Side-chain edits in a nanobody designed against the acetyltransferase YjcF

The target was the GNAT family acetyltransferase YjcF from Gammaproteobacteria, possibly a single domain of it, with the sequence: MEISIGKSPELIEKAQAIRYQVFTVEQSIPNELDFDGLDIVAEHVLVKETNQAVATARLVINADGSSVMARVAVLEVYRGRGIAPLSLIS

The starting nanobody, numbered sequentially along its chain, was: EVQLQASGGGLVQAGGSLRLSCAASGRTPGIWATAWFRQAPGKEREFVTAIDIVSDTLSYTDSVKGRFTISRDNAKNTVYLEMNSLKPEDTAVYYCATTRTYPPGGGLYESDYDYWGQGTQVTVSS

A model of the two together, with the target as the first chain:
């Protein structure tokens, strides 16, 4: 299992694809609610298993220096394999 | 919602090279994979190559391996197909296609893709 964290365009692009699949396709959340314009300024977590990205989360730093983890998404085929949100916290 | 514009086709001599472009516009955040398919006269449309953006996996049909290269420039929302050592058998209309959903066929099948470009003609003369 490999974890990447950053703001690179490549990470953002992968995070957006996973979130679109989970939130919009699976959960019917309007795309405009997921894609709110903050992706370019946020940190993104990407979790890979055997070179396949399987999960993501978004970290936004508040003005007071605290961070908020949100937009946690795990691809359906990998749910229940212990890939879960605990790996996203590290 | 995603519009694709394929371009860069033309007439070349056998052994020549072309670079095709597939530019995406519209609601492009969330693209999962992009592929090139081709259709020669009188034949069914066939898979050529794909890039899975989420996994960084590149796929090629056997007949183009070593001659064709797919690549991506995410700043321009554009996928390229570099075609080298072209053969008359490569003559076809080349279509790019994309999906914003997980491709259940691994990106190898037309049914994996929701959005299609108009196509660009590639003609390789002997």
């Amino acid at each position: 299992m490999e974890i990447s964290i950053g703001k690179s365009p490549e990470l953002i692009e992968k995070a957006q694809a996973i979130r679109y699949q989970v939130f919009t396709v699976e959960q019917s959340i309007p795309n405009e609610l997921d894609f709110d314009g903050l992706d370019i300024v946020a940190e993104h977590v990407l979790v890979k298993e055997t070179n396949q990205a399987v999960a993501t989360a978004r970290l936004v730093i508040n003005a007071d220096g605290s961070s908020v983890m949100a937009r946690v998404a795990v691809l359906e085929v990998y749910r229940g394999r212990g890939i879960a949100p605990l790996s996203l916290i590290s | 919602e995603v519009q694709l514009q394929a371009s860069g086709g033309g007439l070349v001599q056998a052994g020549g090279s072309l670079r095709l472009s597939c530019a995406a516009s519209g609601r492009t955040p969330g693209i999962w994979a992009t592929a090139w398919f081709r259709q020669a006269p009188g034949k069914e449309r066939e898979f050529v190559t794909a890039i899975d953006i989420v996994s960084d996996t590149l796929s090629y049909t056997d007949s183009v391996k070593g001659r064709f290269t797919i690549s991506r420039d995410n700043a321009k929302n554009t996928v390229y197909l570099e075609m080298n050592s072209l053969k008359p058998e490569d003559t076809a209309v080349y279509y790019c296609a994309t999906t914003r959903t997980y491709p259940p066929g691994g990106g190898l099948y037309e049914s994996d893709y929701d959005y299609w470009g108009q196509g660009t003609q590639v003609t390789v003369s002997s």

All structures were computed rather than measured, so every effect on binding reported here is a prediction.

Trial 1 changed the nanobody's Pro29 to Tyr in CDR1 and Asp56 to Thr in CDR2, and predicted affinity was far lower than for the starting design, the initial reference. Pro29 had rested against target Phe35, while Asp56, though near target Glu10, had formed salt bridges with target Lys14 and Lys48. The variant could not be placed reliably, and either the lost charge or the altered loop may have been responsible.

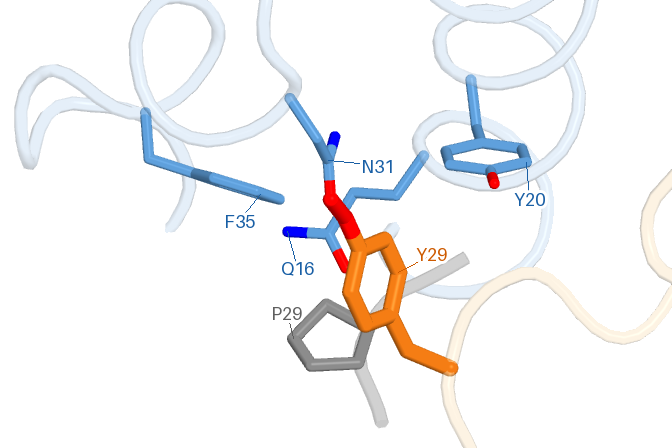
Pro29 to Tyr is shown with target Gln16, Tyr20, Asn31 and Phe35, the old side chain in gray, the new in orange and target residues in blue. In every panel, a dashed line is a polar contact in that particular model; some don't hold up in repeat predictions, and the text doesn't count them.

Trial 2 changed Asp56 to Trp alone, with a strongly negative predicted effect. No dependable binding mode emerged. A bulky, neutral indole cannot pair with the target's lysines as a carboxylate does, which suggested that this site needed a compact acid.

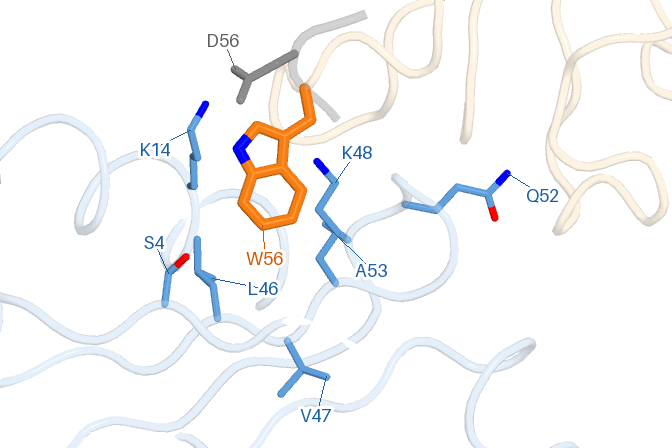
Asp56 to Trp is shown with target residues including Lys14, Lys48 and Gln52.

In trial 3, Val54 to Thr in CDR2 together with Arg100 to Ser in CDR3 came out far behind in the prediction. Val54 had packed against target Ile18 and Ala53, and Arg100 had lain on target Tyr20 and hydrogen-bonded to target Asn31. Threonine brings a hydroxyl into a nonpolar contact and serine has little reach, but the modelled complex was too uncertain to show which mattered.

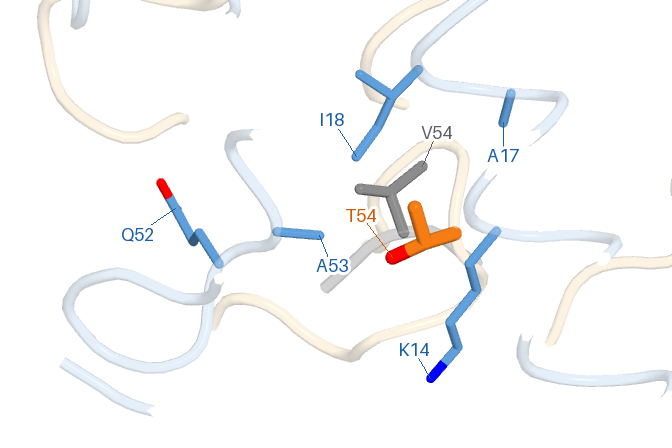
Val54 to Thr is shown with target residues including Ala17, Ile18 and Ala53.

Trial 4 replaced Ile53 with Tyr in CDR2, and predicted binding was reduced. The isoleucine had sat against helical target Glu13, with a backbone hydrogen bond to target Lys14. The variant had no well-defined placement, perhaps because the ring was too large for so close an approach.

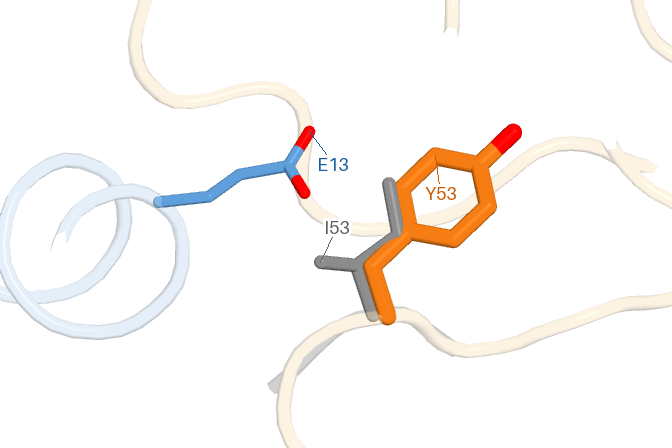
Ile53 to Tyr is shown with target Glu13.

With Asp112 to Glu in CDR3, trial 5 left predicted binding essentially unchanged. Neither acid touched the target consistently, although the salt bridge from the binder's Asp56 to target Lys48 disappeared in this model. The starting design remained the reference.

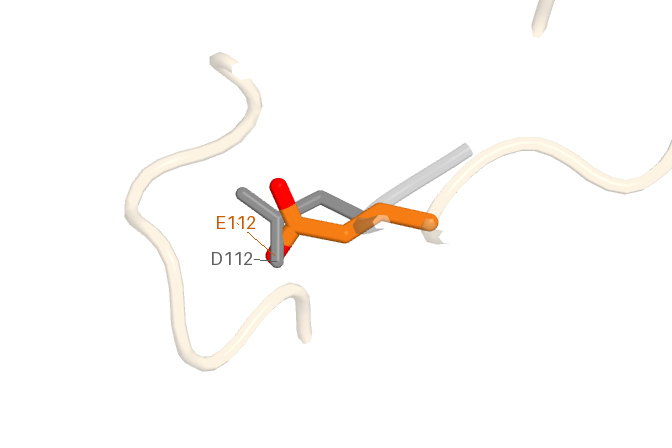
Asp112 to Glu is shown, with no target residue close enough to be drawn.

Trial 6 combined Ser55 to Asp in CDR2 with Thr101 to Ser in CDR3, and predicted binding improved. Ser55 had only grazed target Asn51 and Gln52. Asp55 packed on Gln52 and hydrogen-bonded to the backbone of Ala53 in that target strand, while its own backbone bonded to Asn51. Ser101 gave up the threonine's packing on target Val25. The new hydrogen bonds were the likelier source of the gain, though neither edit was tested alone. Both entered the reference.

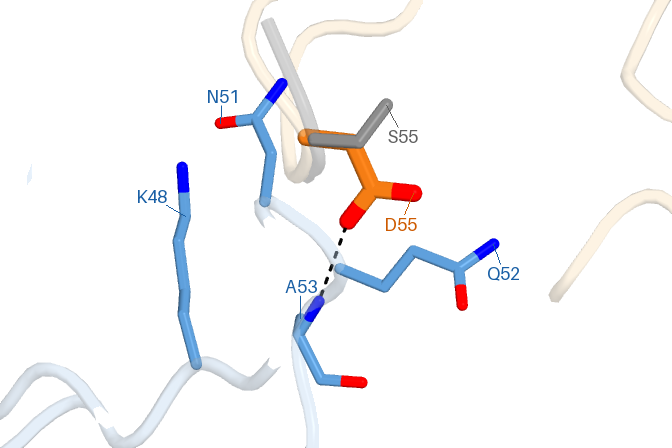
Ser55 to Asp is shown with target Lys48, Asn51, Gln52 and Ala53.

Gly30 to Trp in CDR1, the edit of trial 7, was expected to hurt binding severely. The glycine had lain lightly against Glu13, Gln16 and Ala17 of the target helix. No credible complex was obtained, possibly because this design could not accommodate an indole so near the helix.

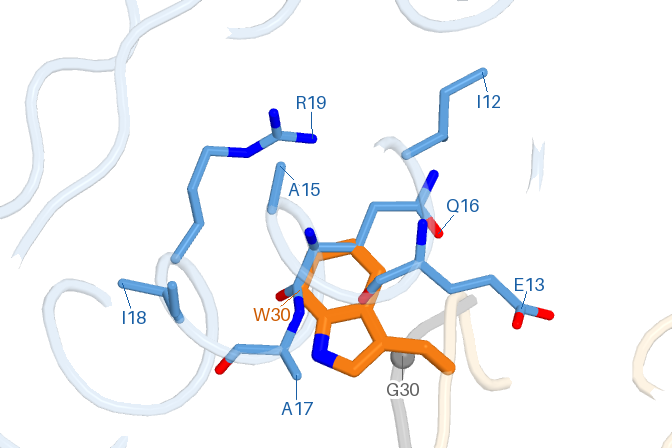
Gly30 to Trp is laid onto the earlier design's pose, with target residues including Glu13, Gln16 and Ala17.

Trial 8 changed Ile31 to Leu in CDR1, and predicted affinity was higher. Isoleucine had brushed target Ala17, and leucine brushed both Ala17 and Glu13, a difference too faint to explain the gain. Leu31 was carried forward.

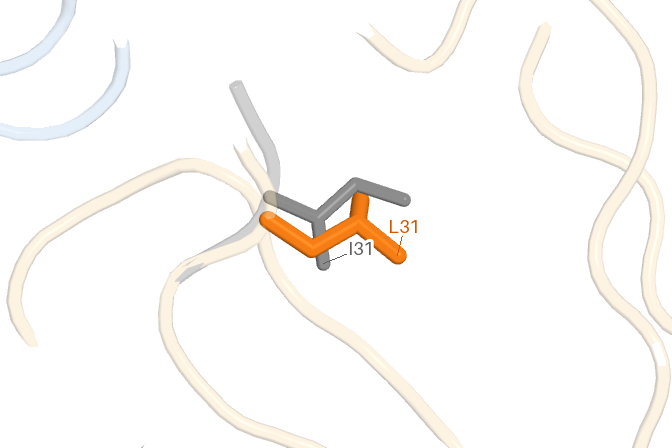
Ile31 to Leu is shown, with no target residue near enough to appear.

Trial 9 lengthened Asp56 to Glu, and the predicted effect was negative. Glutamate packed on target Lys14 and kept that salt bridge, but lost the one to target Lys48. Since that bridge had also vanished without penalty in trial 5, its loss may not have been the whole cause. Charge alone was evidently insufficient, and the shorter acid seemed to fit better.

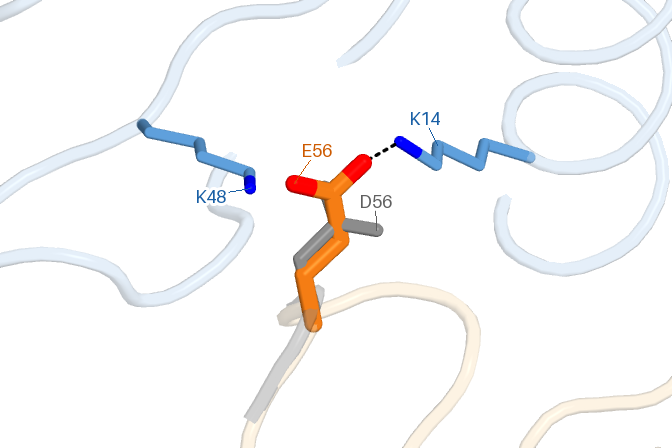
Asp56 to Glu is shown with target Lys14 and Lys48.

Trial 10 paired Gly30 to Trp with Tyr102 to Lys in CDR3, and the variant came out ahead in the prediction. Trp30 now spread across target Glu13, Gln16, Ala17, Tyr20 and Phe35, covering surface that glycine could not reach. Lys102 preserved the tyrosine's packing and backbone hydrogen bond with target Gln21. The binder's Leu31 gained a backbone hydrogen bond to target Glu13, while its Arg100 lost the bond to target Asn31. Given trial 7, the tryptophan apparently depended on Lys102, Leu31 or both. The variant became the reference.

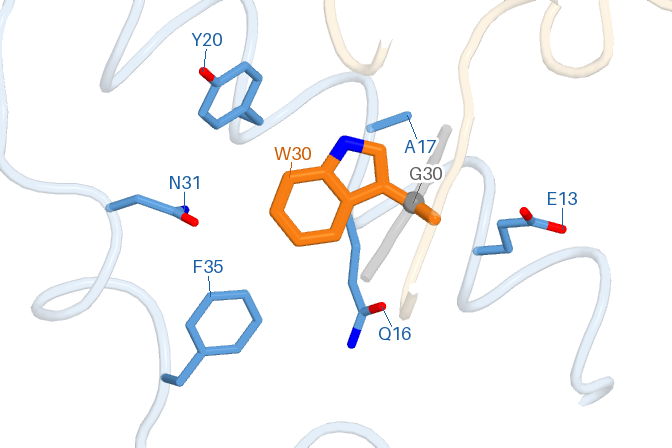
Gly30 to Trp is shown with target Glu13, Gln16, Ala17, Tyr20, Asn31 and Phe35.

Trial 11 reverted Lys102 to Tyr, and predicted affinity was much lower. The lysine had engaged target Gln21, whereas the revertant found no reliable position on the target. Both designs combining Trp30 with Tyr102 had thus failed in the models, although Tyr102 had been tolerated alongside Gly30. A flexible lysine may have permitted the fit that Trp30 required, but the contacts did not reveal how.

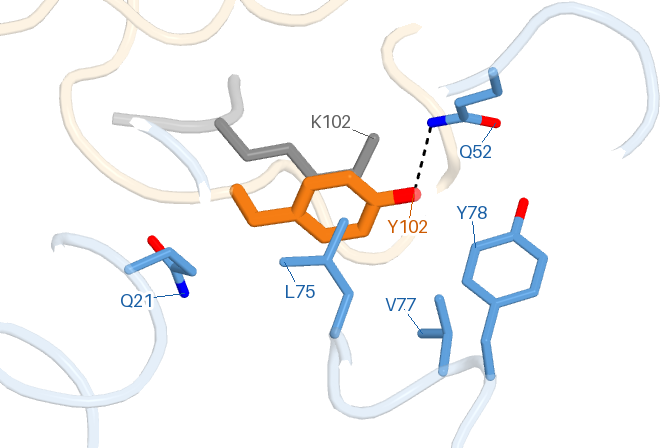
Lys102 to Tyr is shown with target residues including Gln21, Leu75 and Tyr78.

In trial 12, Asp55 to Asn had a positive predicted effect. Both residues packed on target Gln52 and hydrogen-bonded to the backbone of target Ala53, with their own backbone now bonded to target Lys48. The contacts therefore did not explain the gain, although a neutral amide may cost less to remove from water than a carboxylate. Asn55 joined the reference.

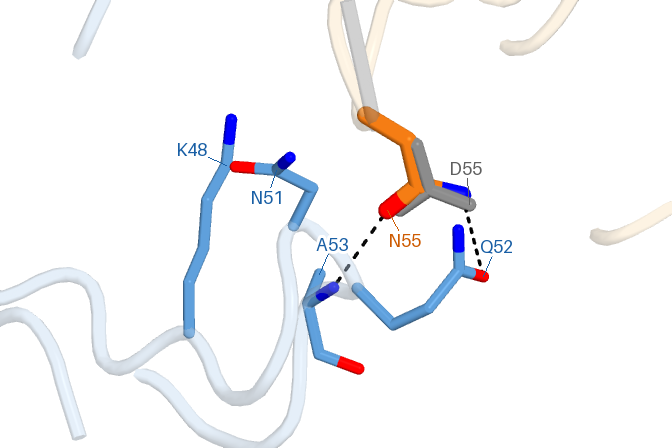
Asp55 to Asn is shown with target Lys48, Asn51, Gln52 and Ala53.

Trial 13 exchanged Arg100 for His, and predicted affinity was about the same. Each packed on target Tyr20, suggesting that a flat group against the ring served here without a full positive charge. The reference kept Arg100.

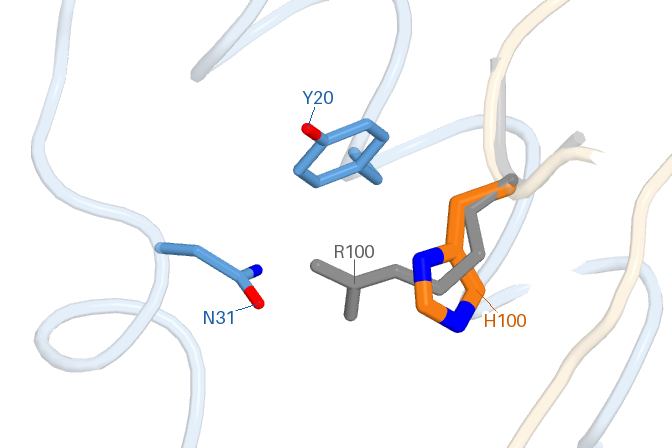
Arg100 to His is shown with target Tyr20 and Asn31.

Asn55 to Arg and Ser101 to Thr, made together in trial 14, greatly reduced predicted binding. Arg55 still touched target Gln52 but lost the hydrogen bonds to Lys48 and Ala53. Thr101 kept the serine's packing on target Tyr20 and added Val25. The long, positive arginine near target Lys48 was the more plausible cause, though the edits were not separated.

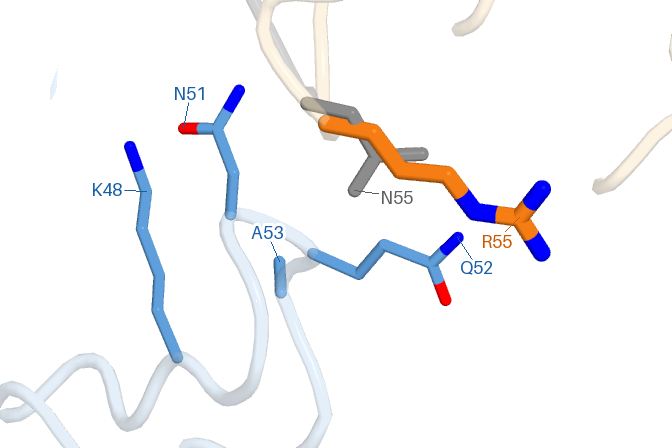
Asn55 to Arg is shown with target Lys48, Asn51, Gln52 and Ala53.

Trial 15 changed Val54 to Pro, which came out far behind in the prediction. The valine's packing on target Ile18 gave way to glancing contacts there and nearby, and a new contact between the binder's Trp30 and target Asn31 did not compensate. Proline restricts the backbone and may have distorted the loop carrying Asn55 and Asp56.

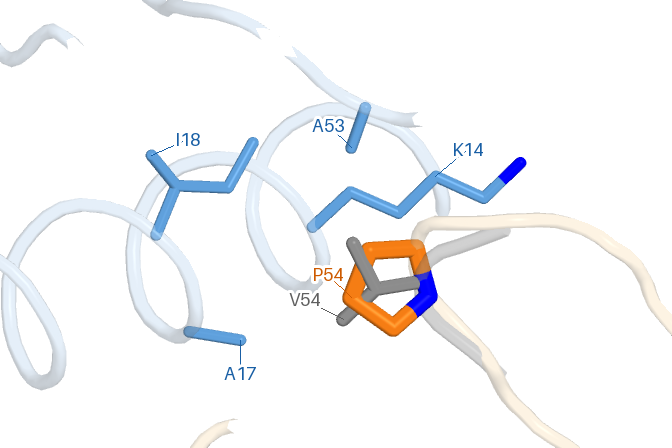
Val54 to Pro is shown with target Lys14, Ala17, Ile18 and Ala53.

Trial 16 made the edits Pro29 to Phe and Trp30 to Gly, and predicted affinity was lower. Phe29 reached target Phe35, where the proline had by now only skimmed Glu13 and Gln16, and the binder's Arg27 gained a hydrogen bond to target Asn31. However, the broad packing of Trp30 was gone, as was the bond from Leu31 to target Glu13. A ring at the neighboring position apparently could not replace the indole.

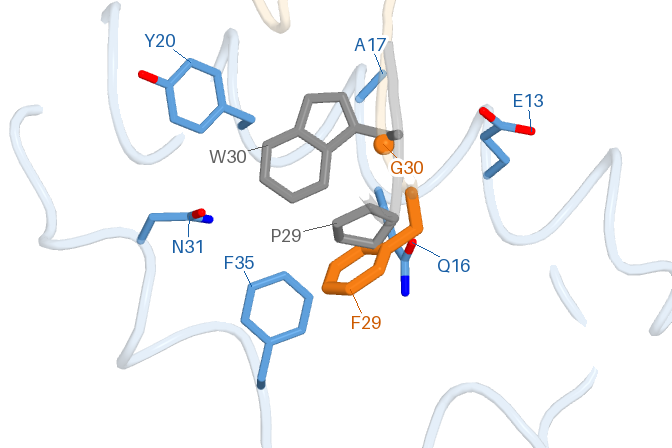
Trp30 to Gly and Pro29 to Phe are shown with target Glu13, Gln16, Ala17, Tyr20, Asn31 and Phe35.

For Trp32 to Phe in CDR1, tested in trial 17, the predicted effect was strongly negative. Tryptophan had packed against target Ala17, Ile18, Gln21 and Leu75, while phenylalanine retained only a faint contact with Ala17. The smaller ring seemed unable to span this largely nonpolar patch.

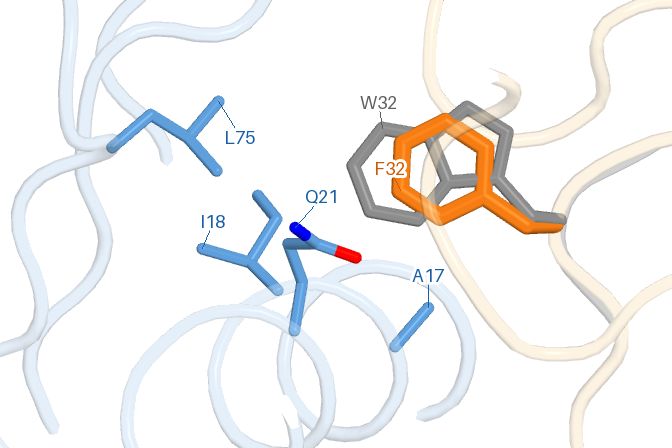
Trp32 to Phe is shown with target Ala17, Ile18, Gln21 and Leu75.

Trial 18 returned Asn55 to Ser, and predicted binding was sharply reduced. Serine stayed against target Gln52 but lost the hydrogen bonds to Lys48 and Ala53, probably being too short to hold the strand. Elsewhere, the binder's Leu31 lost its bond to target Glu13 and Ser101 its packing on target Tyr20, hinting that Asn55 steadied the whole interface.

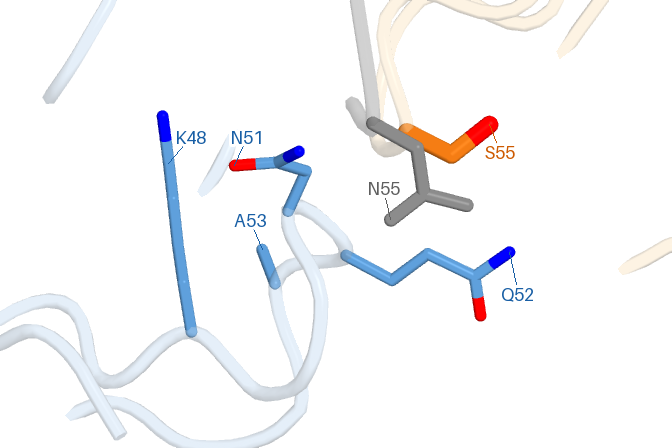
Asn55 to Ser is shown with target Lys48, Asn51, Gln52 and Ala53.

Trial 19 combined Trp30 to Tyr with Leu31 to Arg, a pair expected to hurt binding. Tyr30 kept most of the tryptophan's packing and, along with the binder's Arg100, gained a hydrogen bond to target Asn31. Yet it no longer packed on target Glu13, and Arg31 lacked the leucine's backbone bond to that residue. A looser hold on Glu13 may explain the result, which could not be assigned to either edit.

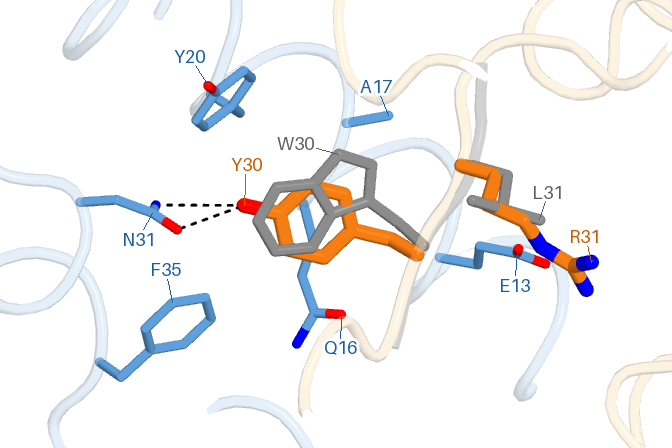
Trp30 to Tyr and Leu31 to Arg are shown with target Glu13, Gln16, Ala17, Tyr20, Asn31 and Phe35.

The best design overall was the reference established in trial 12, carrying Gly30 to Trp, Ile31 to Leu, Ser55 to Asn, Thr101 to Ser and Tyr102 to Lys. It came out far ahead of the start in the prediction, with a confidently modelled interface. Its sequence was: EVQLQASGGGLVQAGGSLRLSCAASGRTPWLWATAWFRQAPGKEREFVTAIDIVNDTLSYTDSVKGRFTISRDNAKNTVYLEMNSLKPEDTAVYYCATTRSKPPGGGLYESDYDYWGQGTQVTVSS

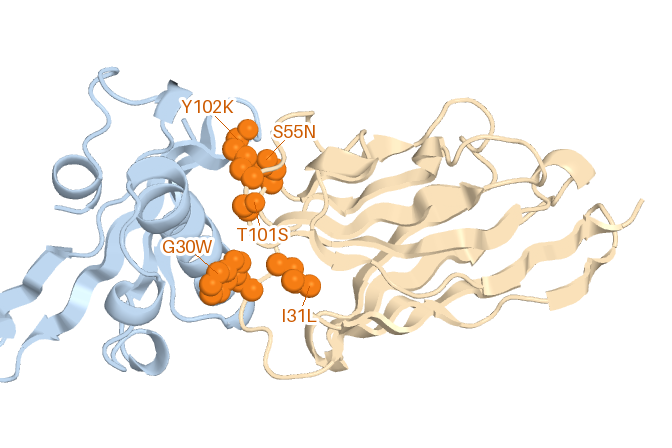
The whole final complex is shown with the target pale blue, the binder pale orange and side chains that differ from the start as orange spheres.

The predictions favored large aromatic side chains in CDR1 over the target helix, with Trp32 reaching Ile18 and Leu75, Trp30 reaching Tyr20 and Phe35, and Leu31 between them. In CDR2 they favored compact residues: nonpolar Val54 on target Ile18, Asn55 hydrogen-bonding to the target strands, and Asp56 pairing with target Lys14 and Lys48. In CDR3, Trp30 called for Lys102 at target Gln21, while either Arg or His at position 100 suited target Tyr20. Framework Arg72, never edited, added a salt bridge to target Glu13. The models argued against Tyr102 combined with Trp30, a smaller ring at 32, an aromatic at 53, proline at 54, serine and probably arginine at 55, and a longer or neutral side chain at 56.